# Substitutions in a nanobody designed against an endonuclease

The target is an endonuclease, or possibly one domain of it: MATKKPKLELEKETRERIASFFRSSGYVVQQEVKNPYGRADIIIKEYLPSGELRVHIVEVKRRNDSNSLKESISQLRHYAMHYGSNTKLYFCTSDKSKLSEESKRIMQANPDILYKVF

The starting nanobody, numbered sequentially rather than by an antibody scheme: QVQLQESGGGLVQAGGSLRLSCAASGRTISNYSMGWYRQAPGKERELVATIHPFDLTKYADSVRGRFTIARDNAKNTVYLQMNSLNPEDTAVYYCNAKDSEDWGEEAEEYWGQGTQVTVSS

Structure prediction before any mutation:
Amino acid sequence: MATKKPKLELEKETRERIASFFRSSGYVVQQEVKNPYGRADIIIKEYLPSGELRVHIVEVKRRNDSNSLKESISQLRHYAMHYGSNTKLYFCTSDKSKLSEESKRIMQANPDILYKVF
Amino acid sequence: QVQLQESGGGLVQAGGSLRLSCAASGRTISNYSMGWYRQAPGKERELVATIHPFDLTKYADSVRGRFTIARDNAKNTVYLQMNSLNPEDTAVYYCNAKDSEDWGEEAEEYWGQGTQVTVSS
């Protein structure tokens, strides 16, 4: 019996899909951006009706395992130190596997970081 | 296939409020770009508001500050809260969805059948 094993998209490919989508939607998108505190895979800038800037900081990983989550959370926290309170933090992956129990606990401990599958 | 059903339209006096709903079925819309468009008689359909993945939003200048688009992923529904309505807002309002996987020229679009909003003086 032949089994199909879907291949996970390369991290770079997922990052490019996300960035291209938001650019085509008219947002300012930056990739692989450094600041004094760290590096972000994707930055999406949104200007609210008030004129205030909201920054969306996105980390992209190929896998959704606990090590990938821990690494991403650290990177998001460090990069976000450059910005004020009006930031949104995201872990994004193309991995559709259910989160392990450890990964679930990690995300529950970090409710301000949004988990997204792209 | 995604099917969209608008509701919540009706007749309202100027200065009033309405909330439109767009229930989606067939697929979850969490990664879709959703939008509200409107068309008054004899005019071209125009963008009113959009909501994208990560809940990023955009509004037409004519409705900024008065209308709010929101998404409820648990109900697979997009809302348009319309406040401070004036007669110029009278139109058929349409819900639109674009699949996020179709990032370019051939993005599949899905449209609802529309709901009438009439604002009297």

All structures and outcomes here are model predictions, and none has been tested in the lab.

Variant 1. The starting design is the first parent, and p.Phe54Lys + p.Lys58Phe changes two of its CDR2 residues. Phe54 sits among the target's Phe22, Ile44, Val58, Tyr90, Cys92, Lys116 and Phe118, while Lys58 lies against target Tyr27 and hydrogen-bonds to the backbone of Ser25 and Gly26. The pair is predicted to be unfavorable for binding. No reliable pose emerges. A charge in a largely hydrophobic pocket is a plausible cause, though either substitution could contribute.

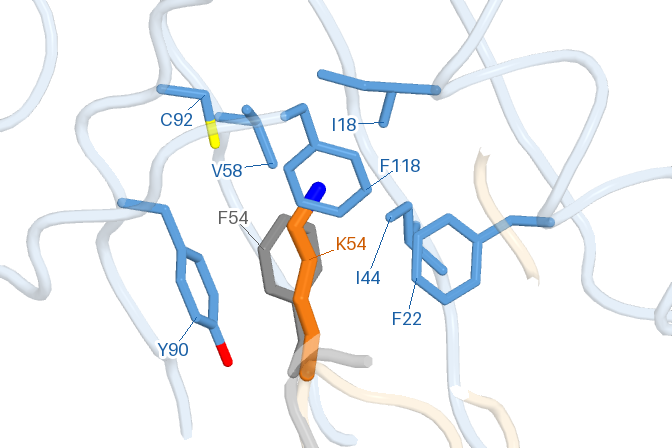
The p.Phe54Lys substitution overlaid on the parent's pose near target Phe22, Ile44, Val58 and Tyr90, with the old side chain gray, the new one orange and target residues blue. Only one of the repeated predictions is pictured each time, with dashes for its possible hydrogen bonds; the text goes by what most predictions agree on, which may be fewer bonds.

Variant 2. With p.Phe54Trp, the same pocket residue, whose backbone also hydrogen-bonds to target Tyr90, gets a larger ring system. This variant is expected to bind much more strongly than the parent. Tryptophan touches the same target residues and probably fills the space between them better. The Tyr90 hydrogen bond goes, as do the links from binder Pro53 to target Phe118 and from binder Lys58 to target Ser25, which binder His52 now touches. This becomes the parent.

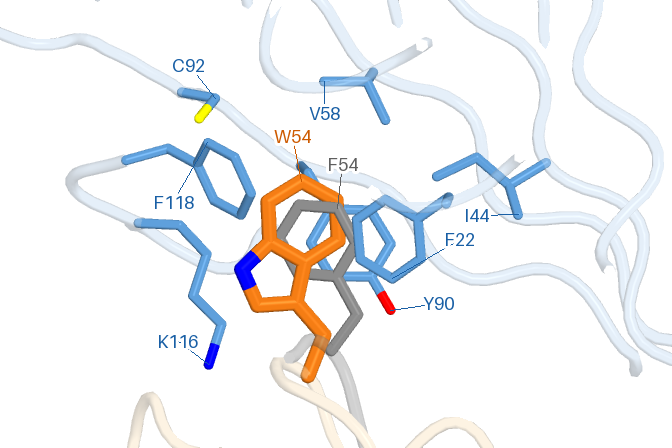
The p.Phe54Trp substitution among target Phe22, Ile44, Val58, Tyr90, Cys92, Lys116 and Phe118.

Variant 3. In CDR2, p.Lys58Asp + p.Tyr59Pro replaces residues that rest on target Tyr27 and Pro49, respectively. Under this pair, the modelled interface becomes weaker. Asp58 only grazes Tyr27, Pro59 makes no lasting contact, and binder Thr57 loses hydrogen bonds to target Tyr27 and Glu46. Aspartate may be too short, or proline may distort the neighboring backbone.

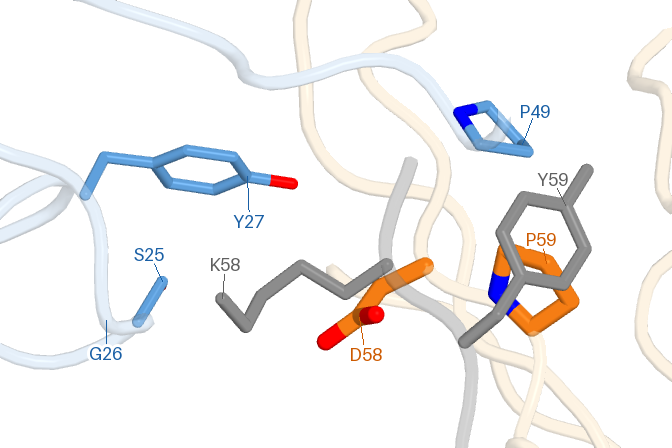
The p.Lys58Asp + p.Tyr59Pro substitutions beside target Ser25, Gly26, Tyr27 and Pro49.

Variant 4. The pair p.Trp54Phe + p.Leu56Lys returns the pocket residue to phenylalanine and changes a CDR2 leucine that touches target Phe22, Tyr27, Glu46 and His56. It is predicted to be strongly unfavorable for binding. The model cannot place the nanobody with confidence. Lysine might in principle pair with Glu46, but a charge beside aromatic rings, together with a smaller pocket residue, probably costs more than it offers.

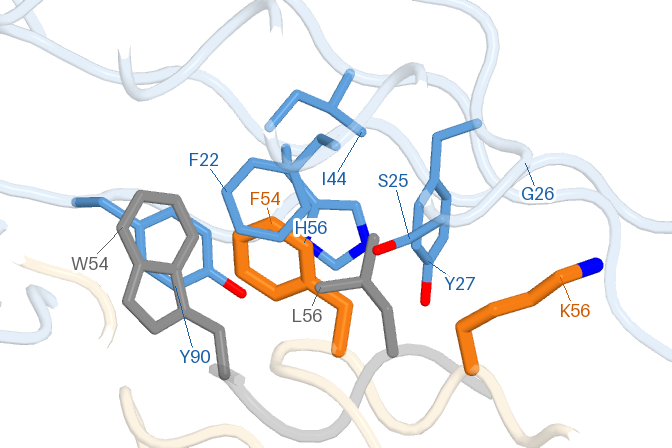
The p.Trp54Phe + p.Leu56Lys substitutions near target Phe22, Tyr27, Ile44, His56 and Tyr90.

Variant 5. Two rings are exchanged in p.His52Ser + p.Trp103Glu. His52 in CDR2 touches target Ser25 and Tyr27, and Trp103 in CDR3 lies on Arg17 and Phe21 of a target helix. The variant is predicted to show weaker binding than the parent. Ser52 contacts target Phe22 instead, and Glu103 finds no stable partner, not even Arg17. New contacts from binder Ser33, Leu56 and Ser100 apparently do not make up for the lost ring surfaces.

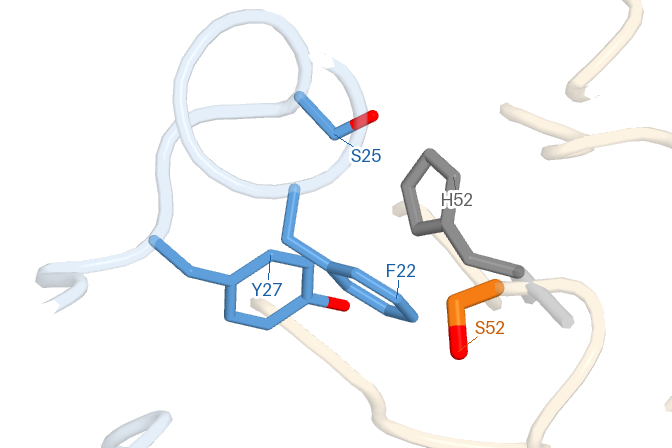
The p.His52Ser substitution beside target Phe22, Ser25 and Tyr27.

Variant 6. In p.Tyr59Asn + p.Glu105Arg, the CDR2 tyrosine leans on target Pro49, while the CDR3 glutamate has no persistent target contact. Under these substitutions, the modelled interface becomes stronger. Asn59 merely brushes Pro49 and Arg105 stays unengaged, so the gain seems indirect. Binder His52 now hydrogen-bonds to target Tyr27, binder Leu56 reaches target Ile44, and framework Gly65 forms a backbone hydrogen bond with Pro49. The nanobody may sit more snugly, but neither substitution can be credited alone. Both carry forward in the new parent.

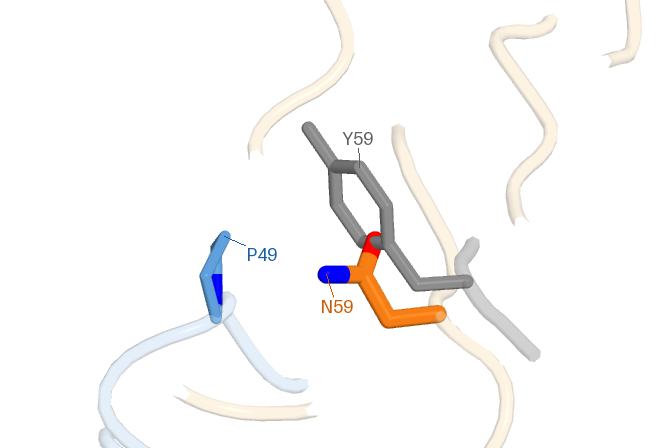
The p.Tyr59Asn substitution next to target Pro49.

Variant 7. The substitution p.Pro53Asp changes a CDR2 proline that rests against target Phe21. It is predicted to be highly unfavorable for binding. No dependable pose is found. Proline offers a nonpolar ring and a constrained backbone immediately before Trp54, and aspartate probably forfeits both benefits while putting a charge beside an aromatic face.

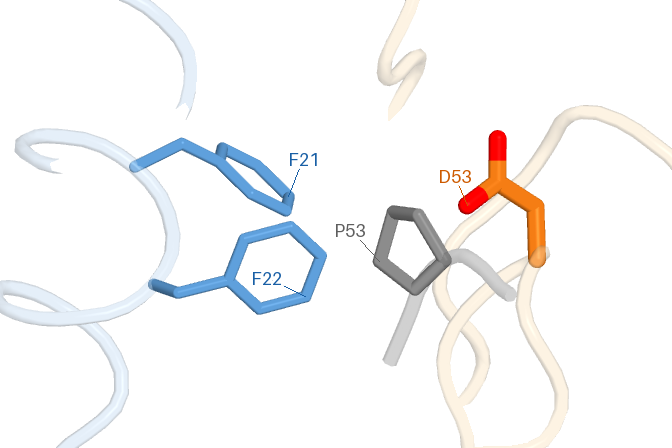
The p.Pro53Asp substitution near target Phe21 and Phe22.

Variant 8. Next, p.Trp54Ser + p.Trp103Ile replaces the binder's pocket tryptophan and its CDR3 tryptophan, which in this parent covers target Phe21 and Phe118. The variant is expected to bind far more weakly than the parent. Its placement on the target is uncertain. Serine would leave much of the pocket empty and isoleucine offers less surface than tryptophan, though their separate effects are unknown.

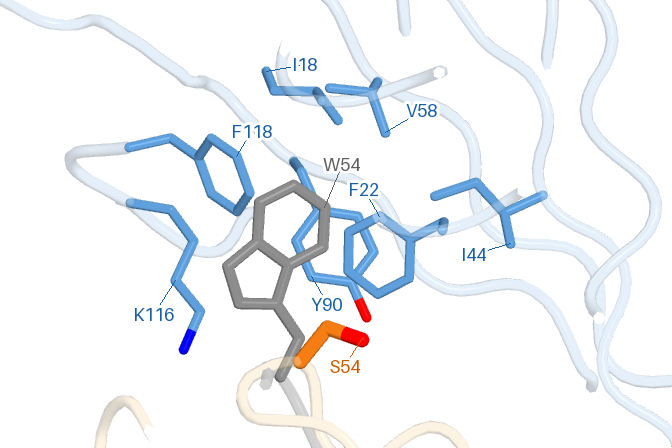
The p.Trp54Ser substitution overlaid on the parent's pose among target Phe22, Ile44, Val58, Tyr90 and Phe118.

Variant 9. With p.Pro53Gly, the binder residue facing target Phe21 becomes the smallest amino acid. The predicted interface becomes much weaker, and again there is no trustworthy pose. Glycine carries no charge, so charge alone is unlikely to explain the aspartate result. Proline's packing, its rigidity or both seem to matter.

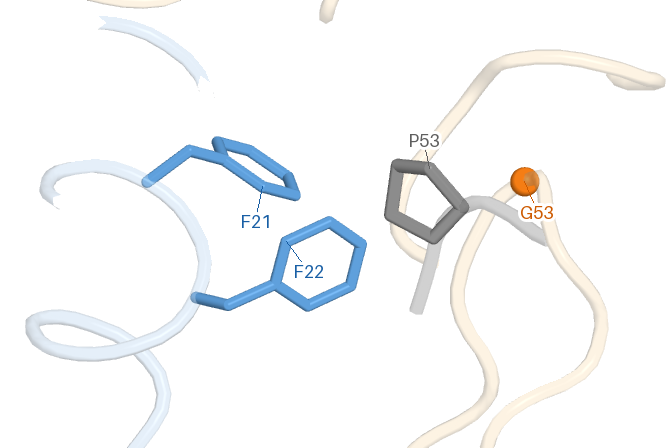
The p.Pro53Gly substitution near target Phe21 and Phe22.

Variant 10. The substitution p.Leu56Ile moves the branch point of a binder side chain that touches target Phe22, Tyr27, Ile44, Glu46 and His56. It is predicted to be unfavorable for binding. Ile56 keeps most of these contacts and the backbone hydrogen bond to Tyr27, but misses Ile44. Binder Trp54 also loses target Phe118 and binder His52 loses target Ser25, despite new contacts from His52 and Trp103 to target Phe21 and Phe22, respectively. Shape appears to count here as well as hydrophobicity.

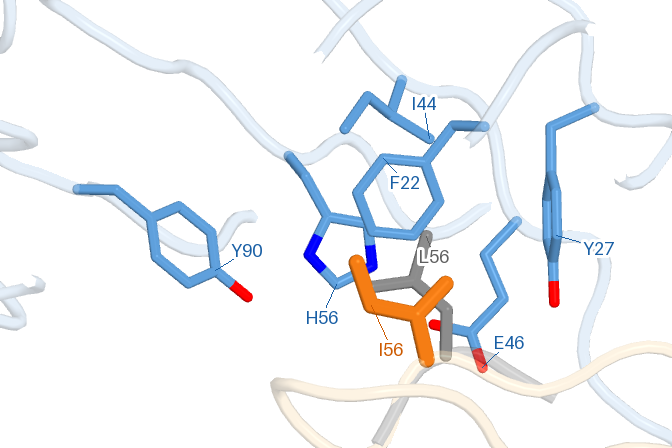
The p.Leu56Ile substitution among target Phe22, Tyr27, Ile44, Glu46 and His56.

Variant 11. On its own, p.Trp54Phe restores the original residue at the position enclosed by target Phe22, Val58, Tyr90, Cys92, Lys116 and Phe118. This variant is expected to show much weaker binding than the parent. It yields no convincing pose, although the starting design docked with phenylalanine, a difference the contacts do not explain. The direction agrees with variant 2 and suggests that the pocket prefers the larger ring system.

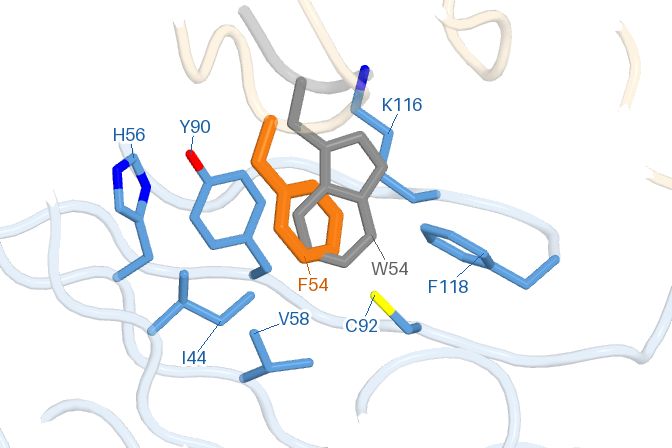
The p.Trp54Phe substitution among target Val58, Tyr90, Cys92, Lys116 and Phe118.

Variant 12. The substitution p.Lys58Glu reverses the charge of the binder residue lying along target Tyr27. Under it, the modelled interface becomes far weaker. Glu58 still touches Tyr27, but binder His52 and Leu56 lose their hydrogen bonds to that tyrosine, and Leu56 slips off target Ile44. An acidic group may be poorly suited to the backbone carbonyls of the target's Ser25 and Gly26, unsettling the neighboring contacts.

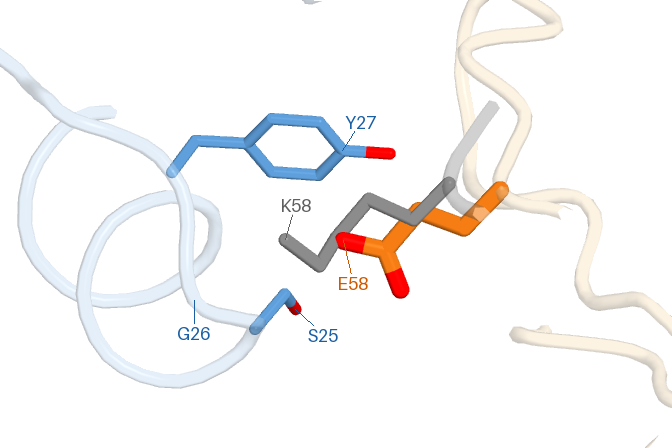
The p.Lys58Glu substitution beside target Ser25, Gly26 and Tyr27.

Variant 13. In p.His52Thr + p.Ser100Val, the histidine touches target Ser25 and both packs against and hydrogen-bonds to Tyr27, while the CDR3 serine meets target Phe21. The pair is predicted to be strongly unfavorable for binding. Val100 keeps the Phe21 contact. Thr52 touches target Phe22 and Tyr27 but lacks the hydrogen bond and the Ser25 contact. As in variant 5, a short side chain may be a poor stand-in for histidine, but in both cases a second substitution clouds the inference.

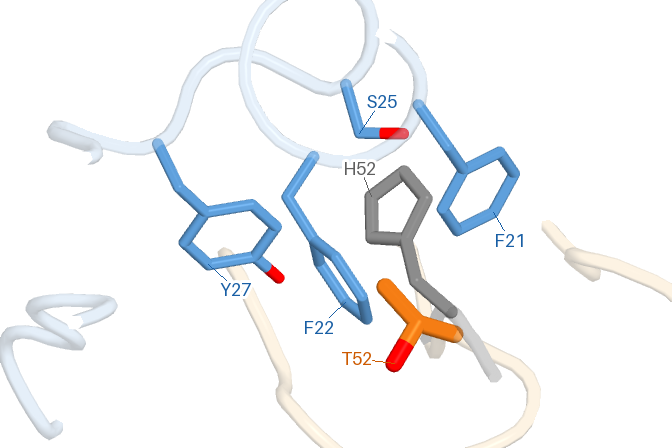
The p.His52Thr substitution near target Phe21, Phe22, Ser25 and Tyr27.

Variant 14. The pair p.Pro53Gln + p.Leu56Gly alters the binder on either side of Trp54, where proline meets target Phe21 and leucine spans target Phe22, Tyr27, Ile44, Glu46 and His56. The variant is predicted to bind far more weakly than the parent. The model settles on no clear pose. Both substitutions remove nonpolar packing and could loosen the loop, so either might be responsible.

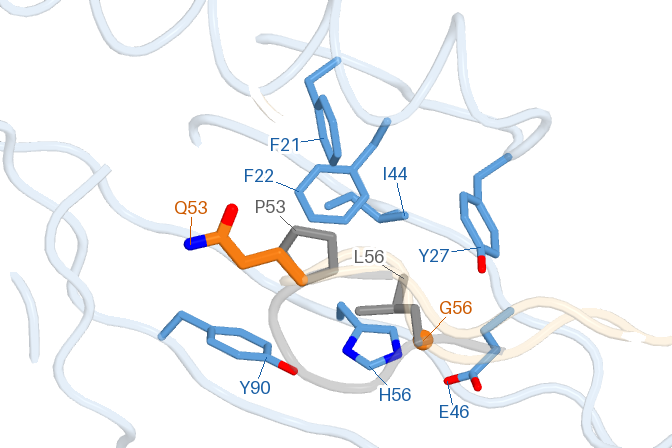
The p.Pro53Gln + p.Leu56Gly substitutions overlaid on the parent's pose near target Phe21, Phe22, Tyr27, Ile44 and His56.

Variant 15. With p.Lys58Val, a short, branched hydrophobe replaces the binder lysine against target Tyr27. The predicted interface becomes much weaker, with no credible pose. Valine is uncharged, so avoiding a negative charge does not seem to be enough. Lysine's combination of a long, flexible chain and a positive tip, which none of its replacements shares, may be what suits this target loop.

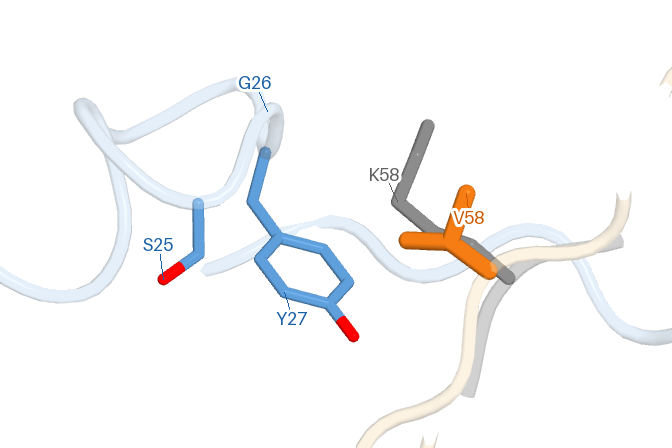
The p.Lys58Val substitution beside target Ser25, Gly26 and Tyr27.

Variant 16. The substitution p.Trp54Val puts a small aliphatic side chain where the binder's tryptophan contacts target Phe22, Val58, Tyr90, Cys92, Lys116 and Phe118. It is predicted to be very unfavorable for binding. The nanobody's position is again unresolved. Valine is hydrophobic but probably cannot span the pocket, in line with the other smaller residues tried here.

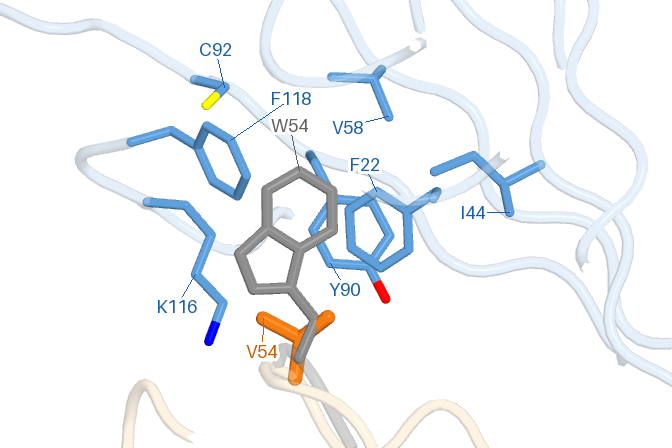
The p.Trp54Val substitution overlaid on the parent's pose among target Phe22, Val58, Tyr90, Cys92, Lys116 and Phe118.

The best design overall is variant 6, which carries p.Phe54Trp + p.Tyr59Asn + p.Glu105Arg. Its interface is modelled with confidence, and it is predicted to bind far better than the starting design.

Its sequence is: QVQLQESGGGLVQAGGSLRLSCAASGRTISNYSMGWYRQAPGKERELVATIHPWDLTKNADSVRGRFTIARDNAKNTVYLQMNSLNPEDTAVYYCNAKDSEDWGREAEEYWGQGTQVTVSS

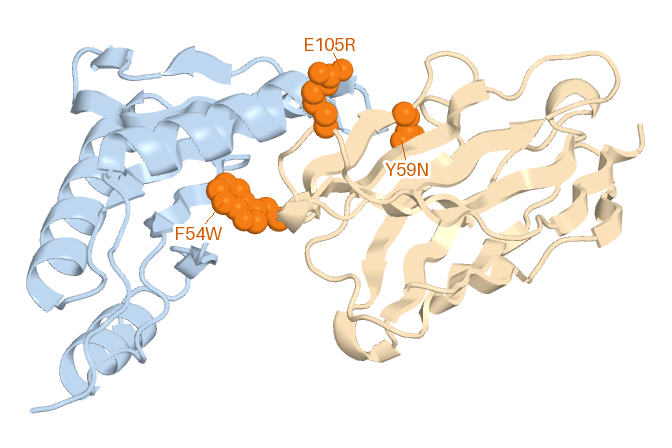
The whole final complex, with the target pale blue, the binder pale orange and the side chains that differ from the start shown as orange spheres.

For this target, the predictions favor an interface carried by CDR2. At its center is binder Trp54, whose large aromatic side chain occupies the pocket formed by target Phe22, Val58, Tyr90, Cys92, Lys116 and Phe118. Beside it, they favor a rigid, nonpolar proline at binder position 53 against target Phe21, and leucine at 56, shaped to reach target Ile44 as well as Phe22 and Tyr27.

Target Tyr27 is the other focus. Binder Lys58 lies along it, His52 and the backbones of Leu56 and Thr57 hydrogen-bond to it, and Thr57 also bonds to target Glu46. In CDR3, Ser100 and Trp103 cover target Phe21. Keeping the rings of His52 and Trp103 looks prudent, although neither was changed alone. Binder Asn59 and Arg105 are predicted to help as a pair while making little direct contact.

The predictions argue against anything smaller than tryptophan at binder position 54, replacing Pro53, swapping Leu56 even for isoleucine, and putting an acidic or short side chain at 58.